Biochemist: What surface does this 67-residue minibinder cover on its target, a NodB homology domain-containing protein from the Terrabacteria group?

The target sequence: MSNGSLVHRVPTREKVVAFTFDDGPHPVFTRQVLDIFRKVNGKATFFMIGQEVDAFEELAKEVHAAGHEIGNHTYSHPDLTLLTQGEARGEIKQASERIRRVTGRHPSSFRPPYFAVNEDVFSLAAEFGYDVIGCVNGEAKDWEQPQPGVEYILEQTRATVDNGSIFLFHDGYGDRTQTVEAVRVLVAELADQGYRFVTIRELMELAGNSLLN

The starting binder: QKKQTKAEAEAEYIRKLEALRKRQQKRKKRLEDNPGDKKVKKEVAAEAKADEKERAALNDEYREKLQ

In silico complex, binder last:
Amino acid sequence: MSNGSLVHRVPTREKVVAFTFDDGPHPVFTRQVLDIFRKVNGKATFFMIGQEVDAFEELAKEVHAAGHEIGNHTYSHPDLTLLTQGEARGEIKQASERIRRVTGRHPSSFRPPYFAVNEDVFSLAAEFGYDVIGCVNGEAKDWEQPQPGVEYILEQTRATVDNGSIFLFHDGYGDRTQTVEAVRVLVAELADQGYRFVTIRELMELAGNSLLN
Amino acid sequence: QKKQTKAEAEAEYIRKLEALRKRQQKRKKRLEDNPGDKKVKKEVAAEAKADEKERAALNDEYREKLQ
Repeated sequence: MSNGSLVHRVPTREKVVAFTFDDGPHPVFTRQVLDIFRKVNGKATFFMIGQEVDAFEELAKEVHAAGHEIGNHTYSHPDLTLLTQGEARGEIKQASERIRRVTGRHPSSFRPPYFAVNEDVFSLAAEFGYDVIGCVNGEAKDWEQPQPGVEYILEQTRATVDNGSIFLFHDGYGDRTQTVEAVRVLVAELADQGYRFVTIRELMELAGNSLLN
Repeated sequence: QKKQTKAEAEAEYIRKLEALRKRQQKRKKRLEDNPGDKKVKKEVAAEAKADEKERAALNDEYREKLQ
């Protein structure tokens, strides 16, 4: 799927969506997100910053132990397009190493900070064997300051719900109170509609199986 | 002197991280407003590196308060 472009959605007939959370682990908000998905027996993907994994390694282990995927969000969250290739490689590699220490395996998914990509960034992602993950709900803008409000985040995300949709949210690096409340509402709504919540890895596997069948 | 509660430490940590997030957003806008400007790119990278150090220190401080 990742052939020099971001994966925003994976077409499927399965009623599944992938919730993703950037910038964690965060000692407050990440646990709140874990509680939300535990209640519906769902899984999500956390694109963690390596520096935050260093600071809160036990929490990263809790995320993994709960069955969620941990993806690579670089070591320090720089705009990779502003770095030399060697510096960008170091950022990705260091984060990979921290995640491997937590999970015991190499991560399979990568999200570039700010969605900033160029040919070199895609080449590095391929070097590490990563799918480069985008989203469909970019207009929700839960990262903005001032934050746009719970209802706005919900409306912009609801408009993008479809089988195989990938949703971007943030659980770290700031006040994520609005994000967590929006996610709580949306997860409950989608579960009532019969959606299952899967990791990016699971979602990508569905695309591969569909192609083979 | 009063001891800081866990809730007060948490609120302070969130507030300080939010200040760093606001600086990050201002840097992103400066890059967008000055495309291709090598001086701006260098300044943004240096400022981001300083904020990385500050974030690490905030994380350490907060972890220490939780102990």

Structural biologist: Mostly loops. The binder's first helix runs from the target's Val28 and Phe29 past Tyr173 and Gln145 to Tyr114. Its second runs back from the target's Leu82 past Gln51 and Glu52 to Phe56. Every structure and binding outcome here comes from computational prediction, and none from measurement.

Biochemist: Call the best binder so far the parent sequence. Does its Ala56→Glu mutant enhance binding?

Structural biologist: No, it is predicted to reduce binding greatly. Ala56, on the second helix, only grazes the target's Gln51, and with glutamate there is no reliable bound arrangement. A longer, charged side chain may fit poorly, but so slight a contact leaves the cause unclear.

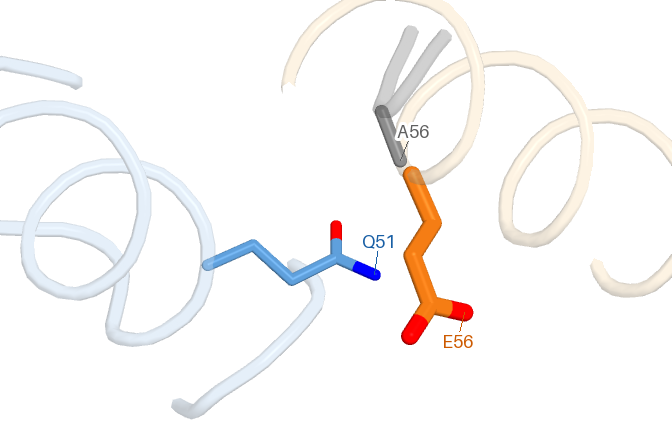
Ala56→Glu beside the target's Gln51, with the old side chain gray, the new one orange and the target residue blue. The close-ups each come from a single predicted structure, whose polar contacts are dashed; a bond that most other predictions lack is treated as absent in the text.

Biochemist: Does Ile14→Lys + Leu20→Ile tend to improve or spoil binding?

Structural biologist: It tends to spoil predicted binding, badly. On the first helix, Ile14 rests against the target's Phe29 and Asp175, and Leu20 against its Tyr173. The mutant cannot be placed with confidence. A charge may disturb the nonpolar packing at Phe29, though either swap could be responsible.

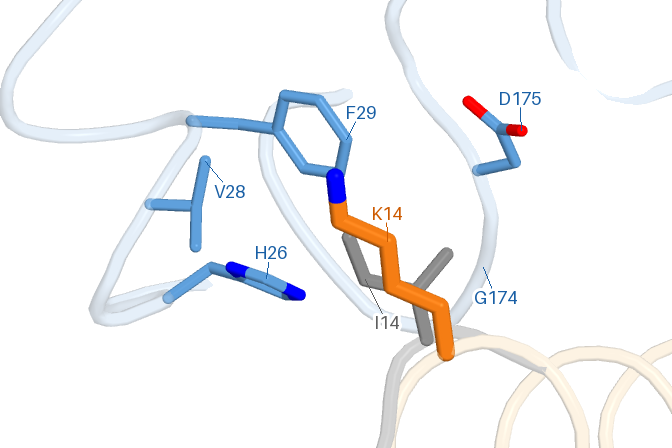
Ile14→Lys overlaid on the parent pose, near the target's Phe29 and Asp175.

Biochemist: Say whether Glu18→Arg + Val44→Met hurts or helps.

Structural biologist: It hurts severely in the prediction. The binder's Glu18 hydrogen-bonds to the target's Gln145 and Asp175 backbone, while Val44 just brushes the target's Leu82. No convincing complex emerges afterward. Arginine cannot replace glutamate as a hydrogen-bond acceptor, which may matter, but the methionine could contribute too.

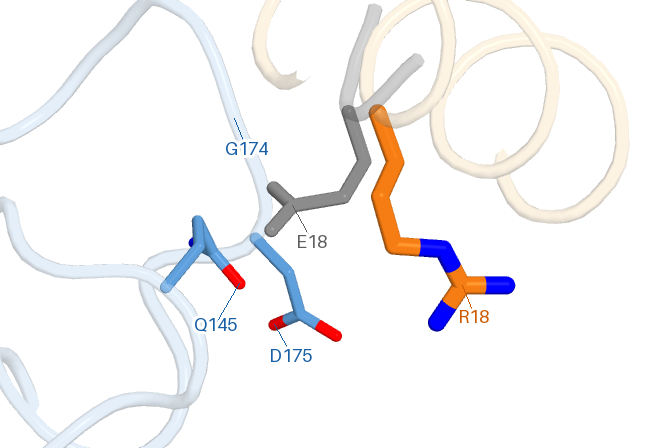
Glu18→Arg overlaid on the parent pose, with the target's Gln145, Gly174 and Asp175.

Biochemist: Does Glu10→Arg bind more tightly than the parent sequence?

Structural biologist: No, it is expected to bind far less tightly. Glu10, on the first helix, lies against the target's Val28, and the mutant's placement is uncertain. The swap reverses a charge and adds length, but that packing contact does not explain so large a loss.

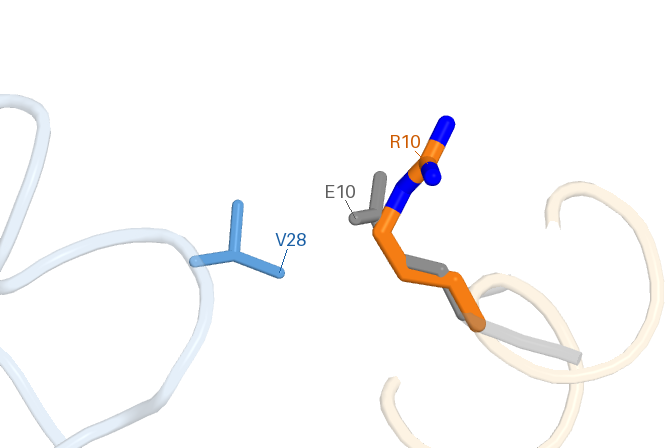
Glu10→Arg overlaid on the parent pose, beside the target's Val28.

Biochemist: Predict the effect of Asn59→His on complex formation.

Structural biologist: It is predicted to be strongly disfavoured. Asn59, on the second helix, hydrogen-bonds to the target's Glu52 and nestles against its Ala55 and Phe56. Histidine yields no dependable pose, perhaps because its ring cannot make that bond within the same space.

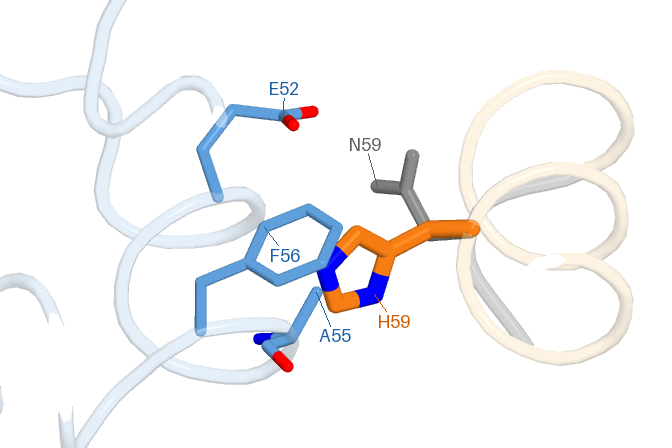
Asn59→His overlaid on the parent pose, with the target's Glu52, Ala55 and Phe56.

Biochemist: What is the expected outcome of Ile14→His relative to the parent sequence?

Structural biologist: Binding is expected to be greatly impaired. Isoleucine covers the target's Phe29 and Asp175, whereas the histidine mutant finds no clear position. This swap stands alone, so it suggests that the site prefers a branched hydrocarbon to a polar ring.

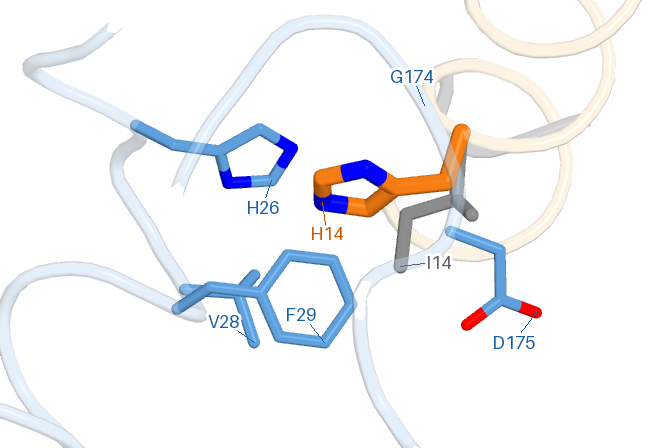
Ile14→His overlaid on the parent pose, near the target's His26, Phe29 and Asp175.

Biochemist: Does Arg21→Phe enhance binding?

Structural biologist: No, it reduces predicted binding. Arg21, on the first helix, sits near the like charge of the target's Arg176, but also hydrogen-bonds to its Trp143 backbone. Phenylalanine has neither the charge nor the donor groups, and gives no trustworthy complex. The bond may be worth more than the repulsion costs.

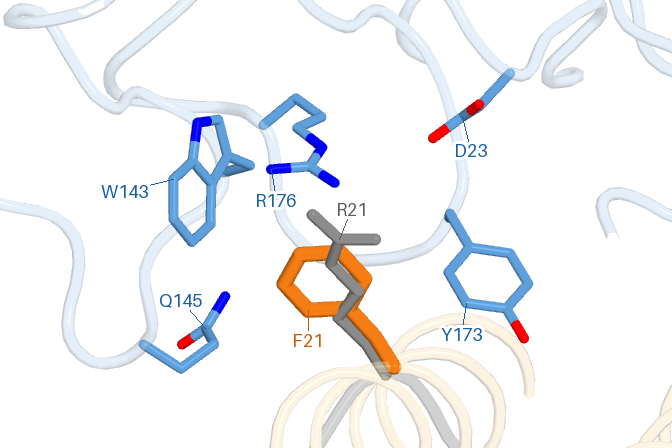
Arg21→Phe among the target's Trp143, Gln145, Tyr173 and Arg176.

Biochemist: Does Arg63→Ile tend to improve binding or spoil it?

Structural biologist: It is predicted to spoil it considerably. Arg63, late in the second helix, leans on the target's Ala55 and hydrogen-bonds to that residue's backbone. An isoleucine side chain cannot make this bond, a plausible reason why the mutant lacks a well-defined pose.

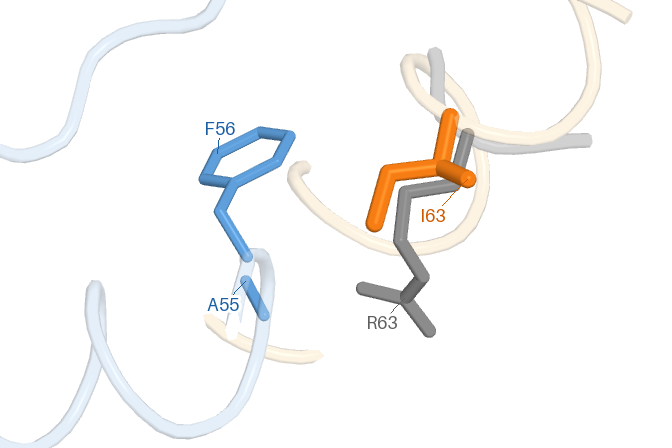
Arg63→Ile beside the target's Ala55 and Phe56.

Biochemist: Does Leu17→Phe + Arg55→Glu hurt or help?

Structural biologist: It hurts modelled binding a great deal. The binder's Leu17 lightly touches the target's His26, Tyr173 and Gly174. The binder's Arg55 does much more: it forms a salt bridge with the target's Glu52, hydrogen-bonds to Gln51 and the Ser76 backbone, and lies against Tyr173. The mutant has no reliable placement. Facing one acid with another is a likely cost, although the swaps are not separated.

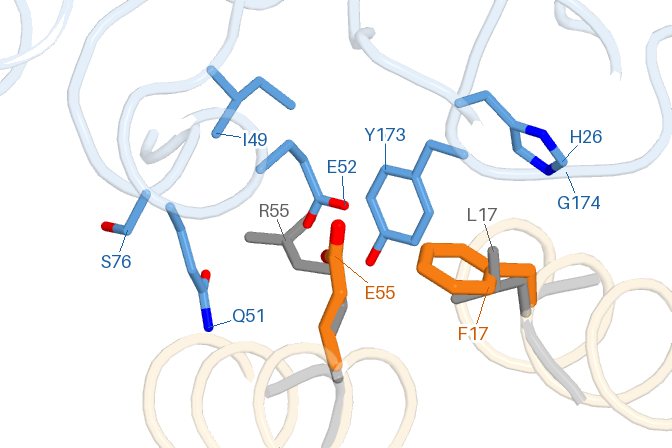
Leu17→Phe + Arg55→Glu overlaid on the parent pose, with the target's His26, Gln51, Glu52, Ser76 and Tyr173.

Biochemist: Does Leu20→Phe + Arg55→Gln bind more tightly than the parent sequence?

Structural biologist: No, much less tightly, by prediction. Both original side chains contact the target's Tyr173, and where their replacements sit is uncertain. Neutral glutamine cannot keep the salt bridge to the target's Glu52, and phenylalanine adds bulk. Either could be the problem.

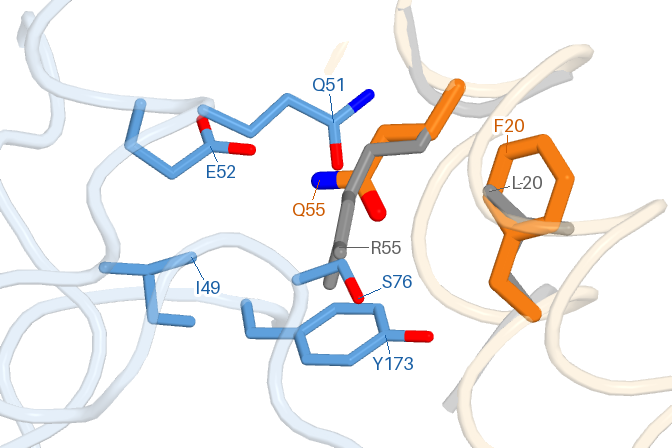
Leu20→Phe + Arg55→Gln overlaid on the parent pose, with the target's Gln51, Glu52 and Tyr173.

Biochemist: Predict what Leu20→Tyr does to complex formation.

Structural biologist: Complex formation is computed to be heavily disfavoured. Leucine sits against the target's Tyr173, while tyrosine leaves the binding mode unresolved. An aromatic neighbour does not guarantee useful stacking, and a rigid ring may simply be the wrong shape here.

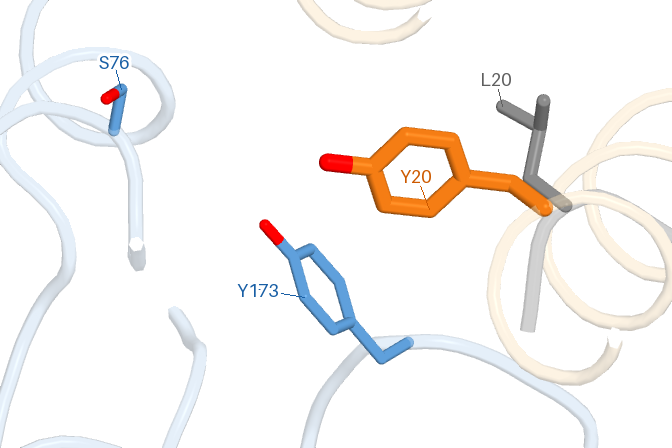
Leu20→Tyr near the target's Ser76 and Tyr173.

Biochemist: Report the expected outcome of Arg63→Val against the parent sequence.

Structural biologist: Predicted binding is impaired, so the starting binder remains the parent sequence. Valine gives no credible pose and, like isoleucine, has no side-chain donor for the target's Ala55 backbone. Both results point to that bond, though the contacts do not explain why valine costs less.

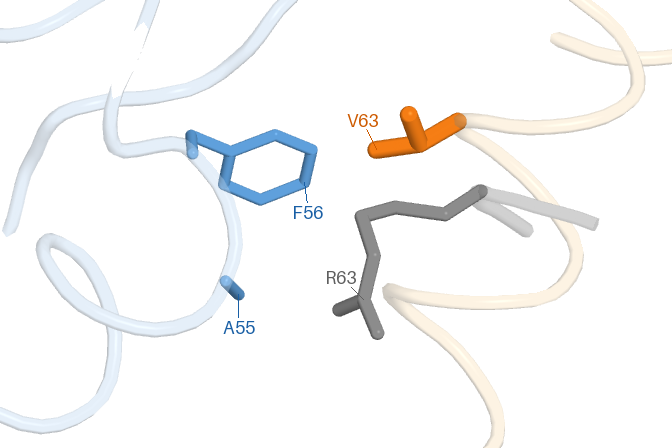
Arg63→Val beside the target's Ala55 and Phe56.

Biochemist: Does Lys28→Arg enhance binding?

Structural biologist: Yes, it greatly enhances predicted binding. Lys28, on the first helix, rests on the target's Tyr114. Arginine keeps that contact and adds a salt bridge to the target's Asp79, probably because its broad guanidinium group can reach the acid while staying by the ring. Nearby, the binder's Gln25 gains contact with the target's Trp143, and Gln24 loses its hydrogen bond to the target's His77. This mutant becomes the parent sequence.

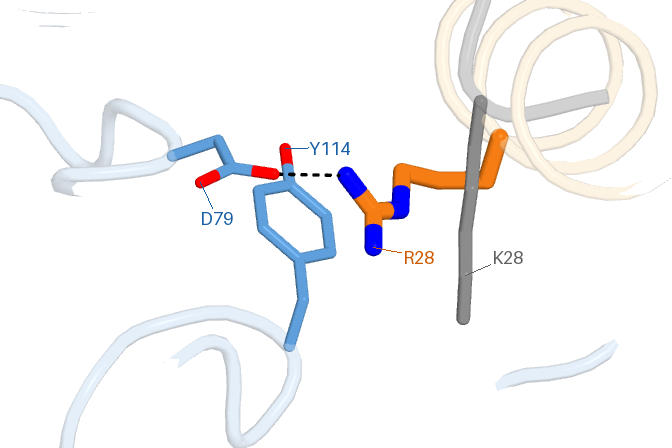
Lys28→Arg with the target's Asp79 and Tyr114.

Biochemist: Does the binder swap Glu52→Ala tend to improve or spoil binding?

Structural biologist: It tends to improve computed binding. This second-helix glutamate lies against the target's Ser76, whereas alanine only skims Ser76 and Gln51. The binder's Val44 now meets the target's Leu82, while Leu20 eases away from the target's Tyr173. Alanine favours helices and removes a charge with no salt-bridge partner on the target, and either might help. The swap is carried forward.

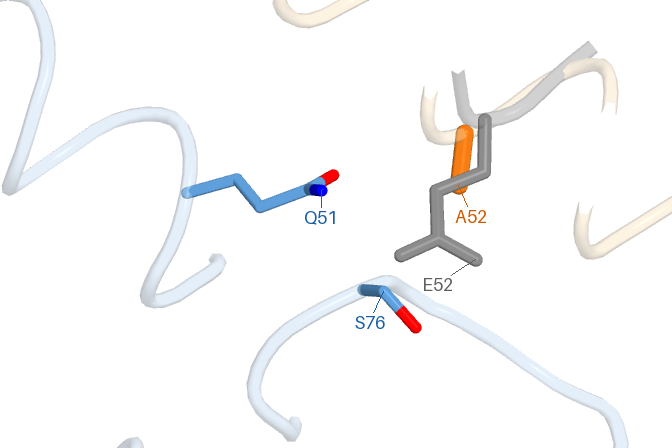
The binder's Glu52→Ala near the target's Gln51 and Ser76.

Biochemist: Say whether Glu10→Asp + Ala45→Val hurts or helps.

Structural biologist: It helps, according to the prediction. Binder position 10 keeps its negative charge and its contact with the target's Val28. Position 45, on the second helix, still meets the target's Leu82, where valine may bury more nonpolar surface. The binder's Tyr13 and Tyr62 also gain packing against the target's Phe56, and the Ala52 backbone gains a hydrogen bond to the target's Gln51. Neither swap can take sole credit, and both join the parent sequence.

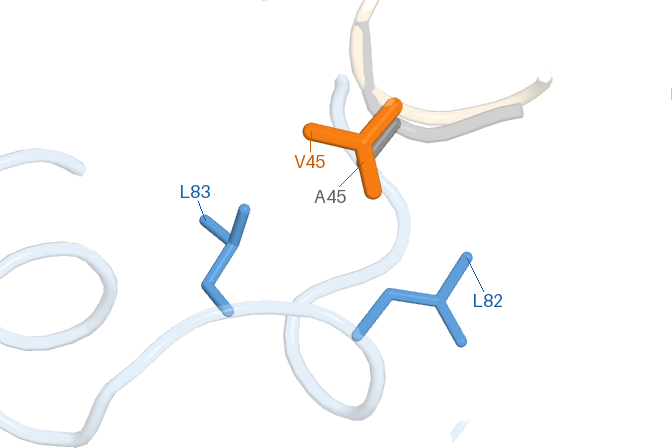
Ala45→Val beside the target's Leu82 and Leu83.

Biochemist: Does Leu20→Met + Arg55→Glu bind more tightly than this parent sequence?

Structural biologist: No, it is modelled as binding less tightly. Methionine makes fuller contact with the target's Tyr173 than leucine now does. Glutamate also touches that ring, but gives up arginine's hydrogen bonds to the target's Gln51, Tyr173 and Ser76 backbone, and turns the salt bridge with its Glu52 into a meeting of like charges. Those losses plausibly outweigh the added packing, though methionine's own effect is unknown.

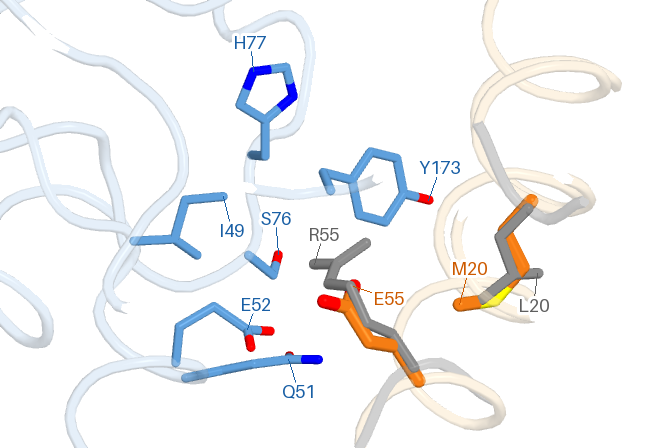
Leu20→Met + Arg55→Glu with the target's Gln51, Glu52, Ser76 and Tyr173.

Biochemist: Predict the effect of Ile14→Met + Val45→Phe on complex formation.

Structural biologist: It is predicted to be sharply disfavoured. Methionine keeps contact with the target's Phe29 but trades Asp175 for His26, and phenylalanine meets the target's Leu83 instead of Leu82. The binder's Leu20 regains packing on the target's Tyr173, while Arg55 loses its hydrogen bond to the target's Gln51. The new shapes may shift the fit, but the blame cannot be divided.

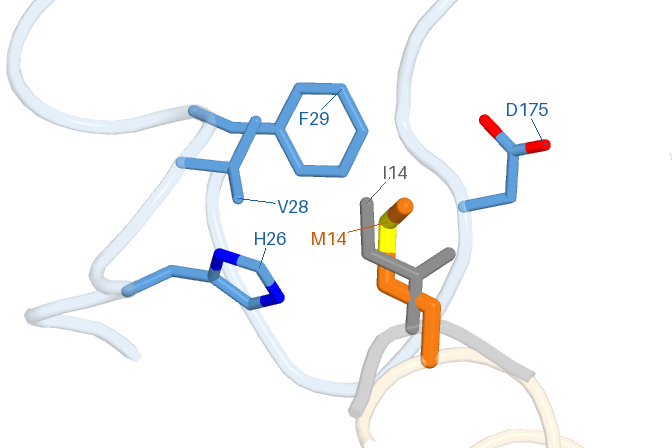
Ile14→Met among the target's His26, Val28, Phe29 and Asp175.

Biochemist: Which design is best overall?

Structural biologist: The one carrying Glu10→Asp + Lys28→Arg + Ala45→Val + Glu52→Ala. It is predicted to bind far better than the starting binder, with a confidently modelled interface.

Its sequence: QKKQTKAEADAEYIRKLEALRKRQQKRRKRLEDNPGDKKVKKEVVAEAKADAKERAALNDEYREKLQ

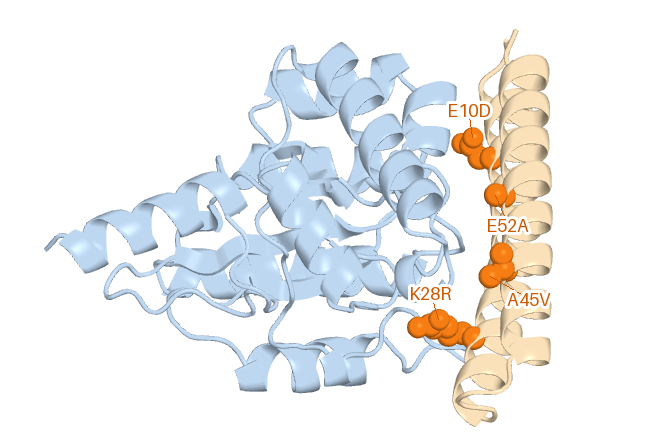
The whole final complex, with the target pale blue, the binder pale orange and the side chains that differ from the start as orange spheres.

Biochemist: What does this target want from a binder?

Structural biologist: The predictions favour arginines at binder positions 28 and 55, each pairing with a target acid while lying against a target tyrosine: Asp79 and Tyr114 for the first, Glu52 and Tyr173 for the second. They also favour keeping the hydrogen bonds of the binder's Glu18, Arg21, Asn59 and Arg63, several of which reach the target's backbone.

For packing, they favour branched hydrocarbons, with Ile14 on the target's Phe29 and Val45 on its Leu82, alongside a small residue at binder position 52 and an acid at 10. The binder's Tyr13 and Tyr62 cover the target's Pro27 and Phe56, though no swap tests them.

They argue against arginine at binder position 10, histidine at 14 or 59, tyrosine at 20, phenylalanine at 21, glutamate at 56, and isoleucine or valine at 63. Reversing the charge at 18 or 55, or placing a large ring at 45, also looks unfavourable, although that evidence comes only from paired swaps.